# What a nanobody needs to recognize Psychrosphaera TusC

Target, the sulfurtransferase complex subunit TusC from Psychrosphaera: MNIKSILIIHTQPAFNDLQGKEALDLSLILGSYEQDVSVVFYKQGVFQTLAHQDPESFSQKDYTSTIKALDIYDIEKVYVHTNSLVKYGLENNERLSNVLPIEHTDFLALKITLITFL

Starting nanobody (VHH): QVQLVESGGGLVQPGGSLRLSCVDSRSSSIGIVRNWYRQAPGKERELVAALAYNGNTYYADSVKGRFTISRDNAKNTVYLQMRDLKPEDTAVYYCNLFNVRYMRKSPWGQGTQVTVSS

Computed backbone of the complex, before any changes:
């Protein structure tokens, strides 16, 4: 079976819309079928990469839930677009440890090379 | 380790043309993005053009319509055809490979000098 290399782009700040849920579901489905999945948090999606320090929350609106799901499915290629972080003033904020920075030129290289879903 | 050799630079009058070449021996085609960067004195290196294995391209706005990136697969050579050259195109031009699977760039070569003098 041929492994496809796939890019999933998260552009929304949380799971508060249908597009964010569809992007996560696609990432998990493809990961469970052992495809080569890369995930990039882009534009307002970078807000999902910030560390959250509220241990008493039962809210399903936890900003870390996307990244927890990705980690559970062993999706290791998880990136945050650094130019988007700068645009929103987040470059110095603590981020979750399994999210790696990606420069704009490297992001462009992924977009033109991989099978891309928004 | 990939060995990249840029050539084809020179002195040209405004409105002139040059074709840069880069031999990209021993590189796999799949997952490789072939790039041309340039660096003018006192400025940061900037991405000028990129070519993915599937034919998708990227061009910086400043060169779009004037520059064309291409590859000769038989010769493992990447070209940058530059037309309608302007003084602001004066820079050292670098060929570079980006491997999207490992998120790594090739080592930078010496580059080739392009000088456009009025």

The site centered on a TusC helix spanning Thr105 to Thr113, with Lys77, Tyr79 and Ile102 nearby. The nanobody's CDR2 gathered around target Ile112, while CDR3 covered target Ala109 and Leu110 and used its own Lys105 for a salt bridge to target Asp106.

However plausible they look, all structures and binding effects here were computed, not measured. Numbering is sequential along each chain, with no antibody scheme. Every mutation was made in the best nanobody so far, which I call the template.

## CDR1 and the contacts along the helix

The predicted binding verdict for S28I was steady, so the template stayed. Neither serine nor isoleucine held a lasting contact with TusC from this CDR1 position, and the added hydrophobic surface presumably had nothing to bury itself against.

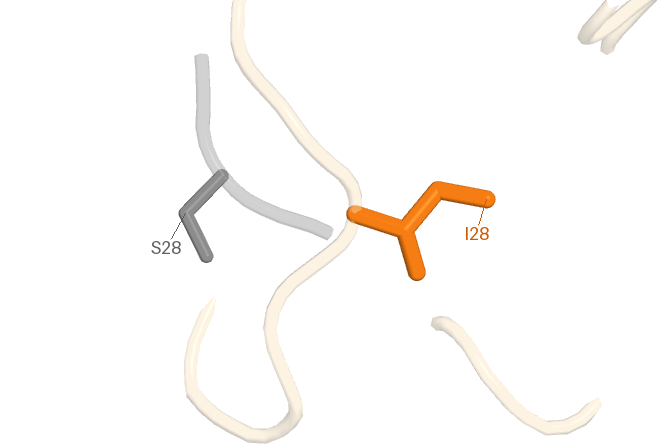
S28I, with the old binder laid onto the new pose, the old side chain gray and the new one orange; target residues, blue in other close-ups, are too distant to be drawn. Only one of the repeated predictions is pictured each time, with dashes for its possible hydrogen bonds; the description keeps to bonds found in a majority of the models.

Per the model, Y53I+F98W probably lowered affinity sharply. Tyr53 in CDR2 had rested on target Thr113, and Phe98 in CDR3 on target Asp106 and Ala109, but the variant could not be placed reliably. Tryptophan may have been too large to lie against the helix, although the effects of the two mutations could not be separated.

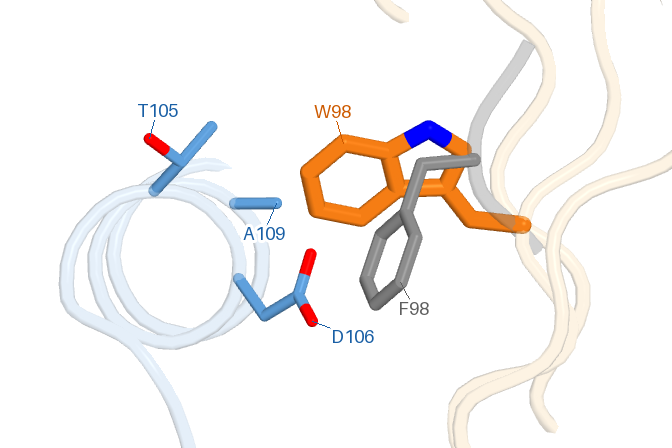
F98W with target Thr105, Asp106 and Ala109.

The G31Y variant, built from the unchanged template, was predicted to be the stronger binder. Gly31 in CDR1 had only grazed target Thr113, whereas tyrosine lay against Ser5 on a target strand and hydrogen-bonded to it. A ring tipped with a hydroxyl offers both reach and polarity, which apparently outweighed binder Tyr53 losing its contact with target Thr113. G31Y was carried forward.

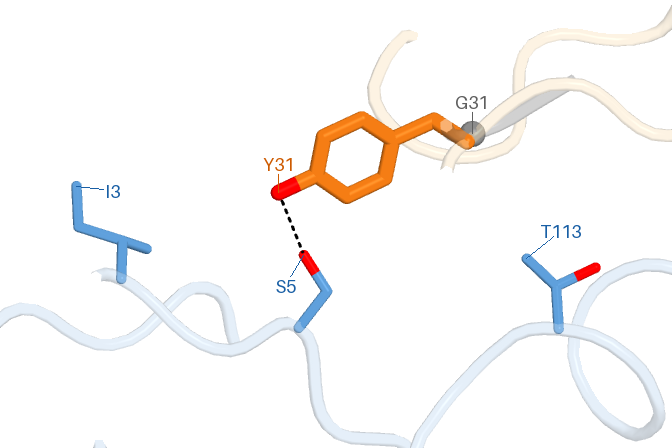
G31Y with target Ile3, Ser5 and Thr113.

According to the prediction, L51R+N56F bound far worse than the template, with no dependable pose. In CDR2, Leu51 had brushed target Ile112, while Asn56 had packed against it and hydrogen-bonded to its backbone. A phenylalanine side chain cannot make that bond, and the charged arginine may also have disturbed the loop.

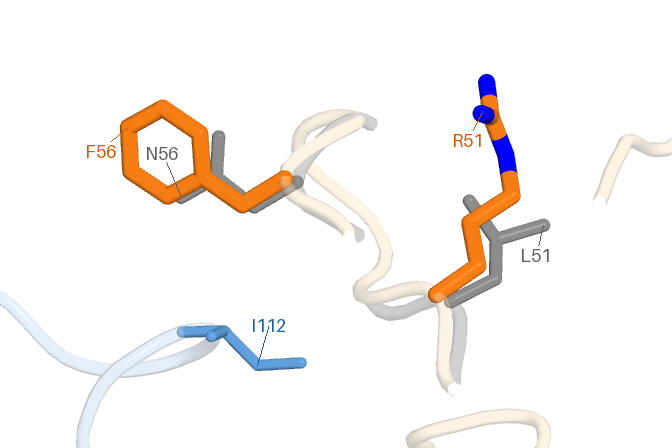
L51R+N56F with target Ile112.

For F98D, the computed verdict was much worse binding, and no convincing complex emerged. This mutation stood alone, so the loss traced to binder position 98. Aspartate removed the ring that had covered target Asp106 and Ala109, and probably put one negative charge beside another.

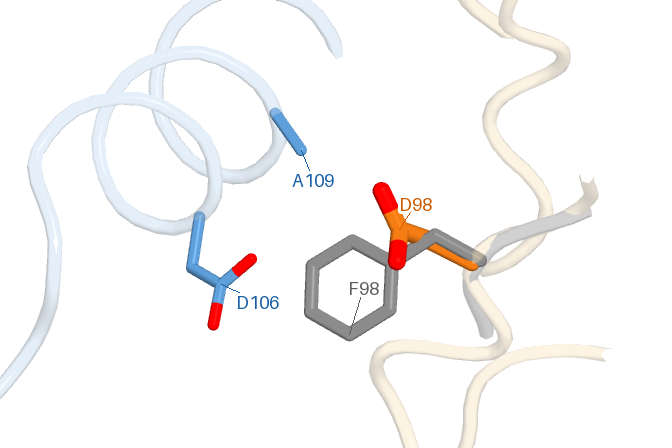
F98D laid onto the template's pose, with target Asp106 and Ala109.

In the model, I30N probably left affinity unchanged, and it was not kept. Both the old and new CDR1 side chains merely skimmed target Thr113, so a switch from hydrophobic to polar seemingly had little to disrupt.

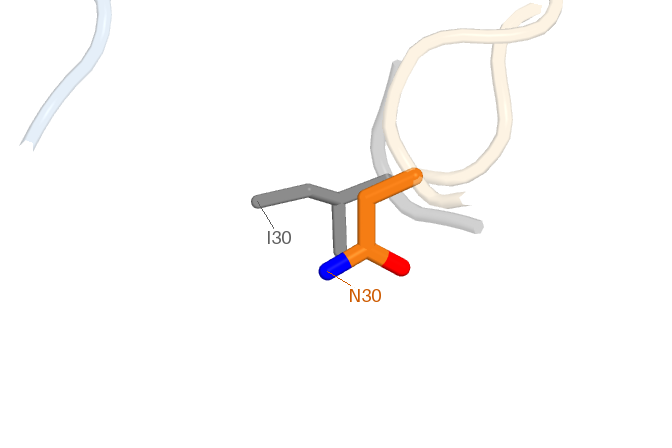
I30N, with no target residue near enough to be drawn.

## CDR2 around target Ile112, and CDR3 beside the helix

Built from the same template, A52R+N56K was predicted to be much the weaker binder. Binder Ala52 had sat against target Ile112 and Thr113, close to the bond from binder Asn56 to the target backbone. The variant had no trustworthy pose, perhaps because long, positively charged side chains did not fit where short ones had been.

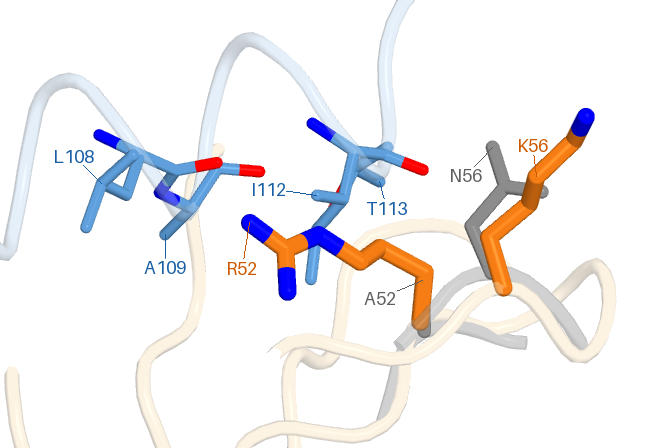
A52R+N56K laid onto the template's pose, with target Leu108, Ala109, Ile112 and Thr113.

The prediction had T57F+R101Y binding better than the template, and both mutations were carried forward. In CDR3, Tyr101 preserved the backbone hydrogen bond to target Lys77 and added packing against target Asp36. Phe57 in CDR2 only brushed target Ile112, as threonine had. The contacts made the tyrosine the likelier contributor, but neither mutation was tested alone.

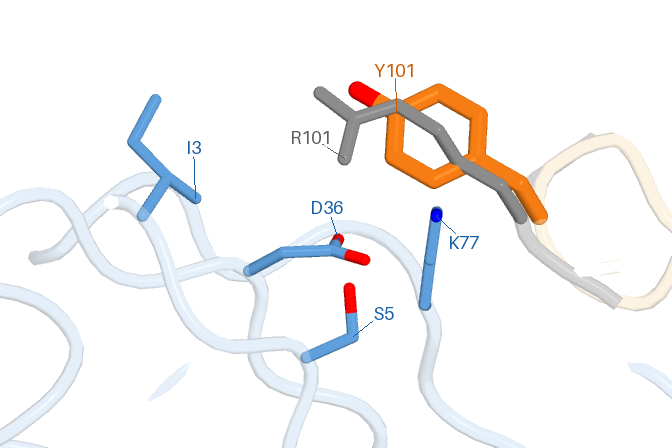
R101Y with target Ile3, Ser5, Asp36 and Lys77.

The modelled verdict on N54R+V100T+Y101R was a large loss of binding, with no reliable placement. Binder Asn54 had hydrogen-bonded to the backbone of target Ile112, and binder Val100 had nestled among target Ala109, Leu110 and Thr113. The variant replaced that amide, put a hydroxyl into a mostly nonpolar contact and removed the ring lying on target Asp36. Any of these could have hurt.

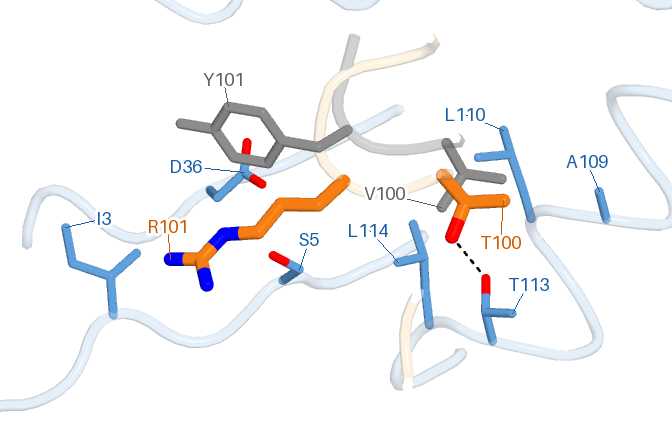
V100T+Y101R with surrounding target residues, including Asp36, Ala109, Leu110 and Thr113.

Per the model, A50M+Y53G+Y58E probably boosted affinity, and all three CDR2 mutations entered the template. Binder Ala50 had hardly reached target Ile112, but methionine stretched across target Leu108, Ala109 and Ile112. Binder position 53 had no stable contact before or after, and Glu58 gave up the tyrosine's packing on target Leu108, only grazing Ile112. Flexible, nonpolar methionine settling onto a hydrophobic patch was a plausible explanation, though its share was not isolated.

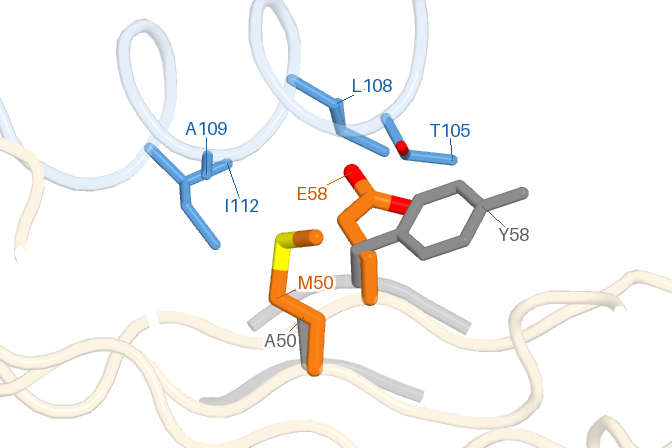
A50M+Y58E with target Thr105, Leu108, Ala109 and Ile112.

## The helix face and the neighboring strands

The F98Y+Y101F variant, built from this new template, came out as the weaker binder in the prediction. Binder Tyr98 still lay on target Asp106 and Ala109, and binder Phe101 kept both the packing on target Asp36 and the backbone bond to target Lys77. One ring gained a hydroxyl and the other lost one, but the contacts did not explain the decline.

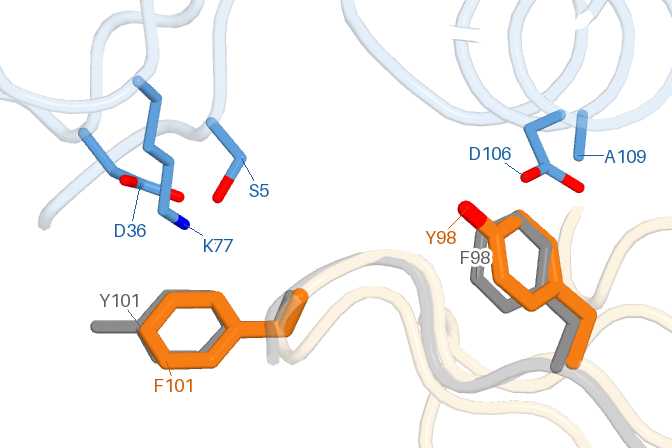
F98Y+Y101F with target Ser5, Asp36, Lys77, Asp106 and Ala109.

According to the prediction, A52Y+N56Y+F57L bound far worse than the template, and its position on TusC was uncertain. Binder Ala52 and Asn56 had both fitted against target Ile112, which binder Phe57 scarcely touched. Two tyrosines may have crowded that spot while sacrificing the asparagine's hydrogen bond.

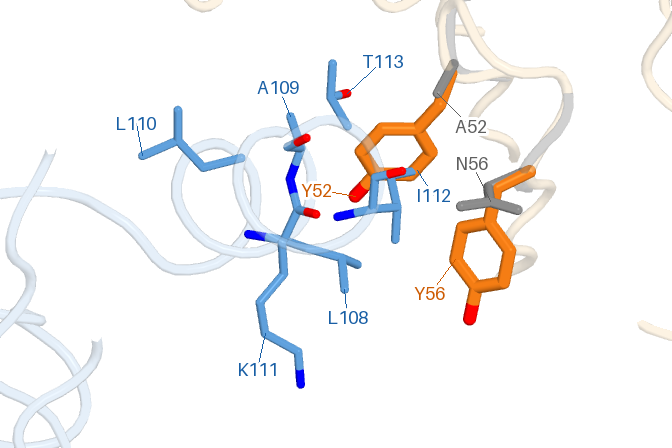
A52Y+N56Y laid onto the template's pose, with target Leu108 through Thr113.

With V100L, the predicted binding verdict was worse. Leucine met the same target residues as valine (Ala109, Leu110 and Thr113), and binder Glu58 even gained packing on target Ile112. The contacts offered no clear cause, though the compact, beta-branched valine may simply have fitted better.

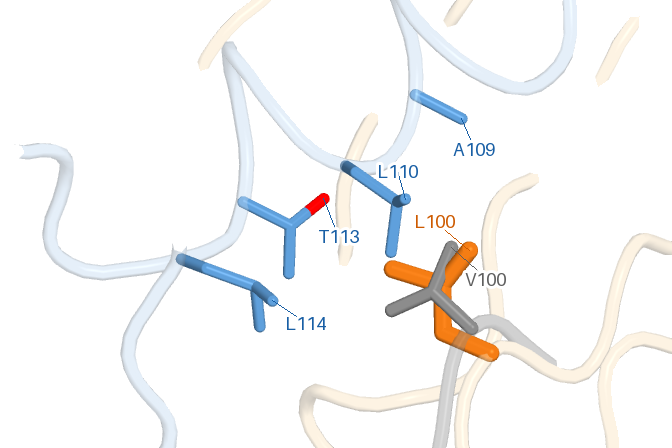
V100L with target Ala109, Leu110, Thr113 and Leu114.

By the model's account, Y31N+M103I probably lowered affinity. Binder Tyr31 had been hydrogen-bonded to target Ser5 and, in this template, packed on both Ser5 and Leu114, whereas asparagine held no stable contact. In CDR3, Ile103 kept target Tyr79 and Leu110 but lost Ile102. Both replacements seemed too short for the job.

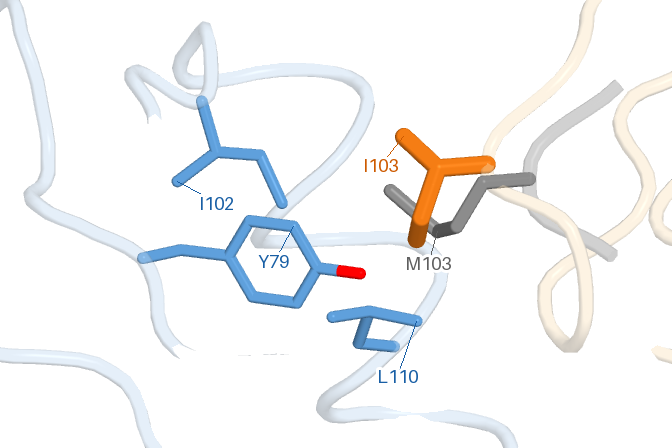
M103I with target Tyr79, Ile102 and Leu110.

Made from the same template, M50F+Y101E was computed to be by far the weaker binder, and the pose shifted. Binder Phe50 met target Ile29 and Ser32 instead of the methionine's helix patch. Binder Glu101 lost target Asp36 and Lys77 and only grazed Lys4, while binder Val33 and Leu47 came off target Ala109 and Thr105. A rigid ring may have fitted the patch poorly, or target Asp36 may have repelled the glutamate.

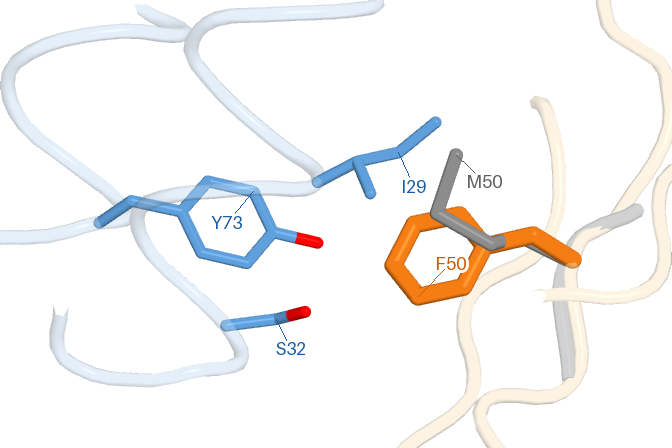
M50F, with the old binder laid onto the new pose, beside target Ile29, Ser32 and Tyr73.

The prediction had I30Y+N54P+V100A binding worse than the template. Binder Tyr30 gained packing on target Thr113 and a hydrogen bond to its backbone, and binder Glu58 picked up target Ile112. However, binder Pro54 lost the bond to that isoleucine's backbone, and binder Ala100 kept target Thr113 but no longer reached Ala109 or Leu110. The losses apparently outweighed the gains.

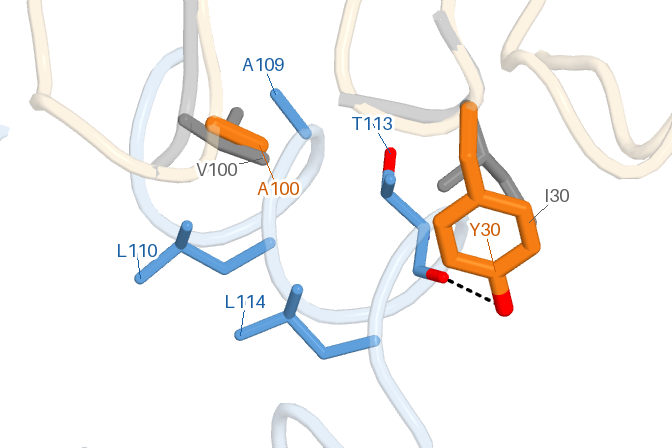
I30Y+V100A with target Ala109, Leu110, Thr113 and Leu114.

## The whole interface

The best design carried G31Y+A50M+Y53G+T57F+Y58E+R101Y. It was predicted to bind far better than the starting nanobody, with moderate confidence in the modelled interface.

Final nanobody: QVQLVESGGGLVQPGGSLRLSCVDSRSSSIYIVRNWYRQAPGKERELVAMLAGNGNFEYADSVKGRFTISRDNAKNTVYLQMRDLKPEDTAVYYCNLFNVYYMRKSPWGQGTQVTVSS

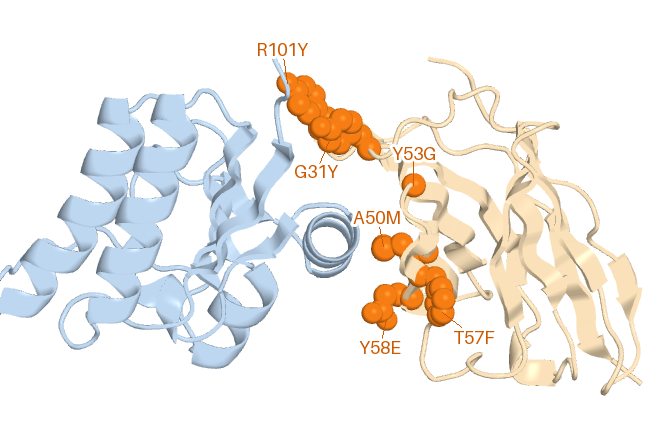
The final complex, with TusC pale blue, the nanobody pale orange and side chains that differ from the start as orange spheres.

The predictions favored closely fitted nonpolar cover for the TusC helix. On the binder, that meant flexible Met50, aromatic Phe98 and compact Val100, supported by Val33 and Leu47, with the long Met103 bridging helix and strands. Around target Ile112, the favored designs kept a small Ala52 and the amides Asn54 and Asn56, which bonded to the target backbone. At the edges, they placed binder Tyr31 on target Ser5, binder Tyr101 on target Asp36, and binder Lys105 opposite target Asp106.

The clearest things to avoid in the binder, each tested alone, were aspartate at 98 and leucine at 100. Combined mutations also argued, less directly, against bulky or positive residues at 52, 54 and 56, shorter ones at 31, 100 and 103, and phenylalanine at 50 together with glutamate at 101. Overall, the predictions favored reaching uncovered target surface while preserving the snug contacts and backbone hydrogen bonds already in place.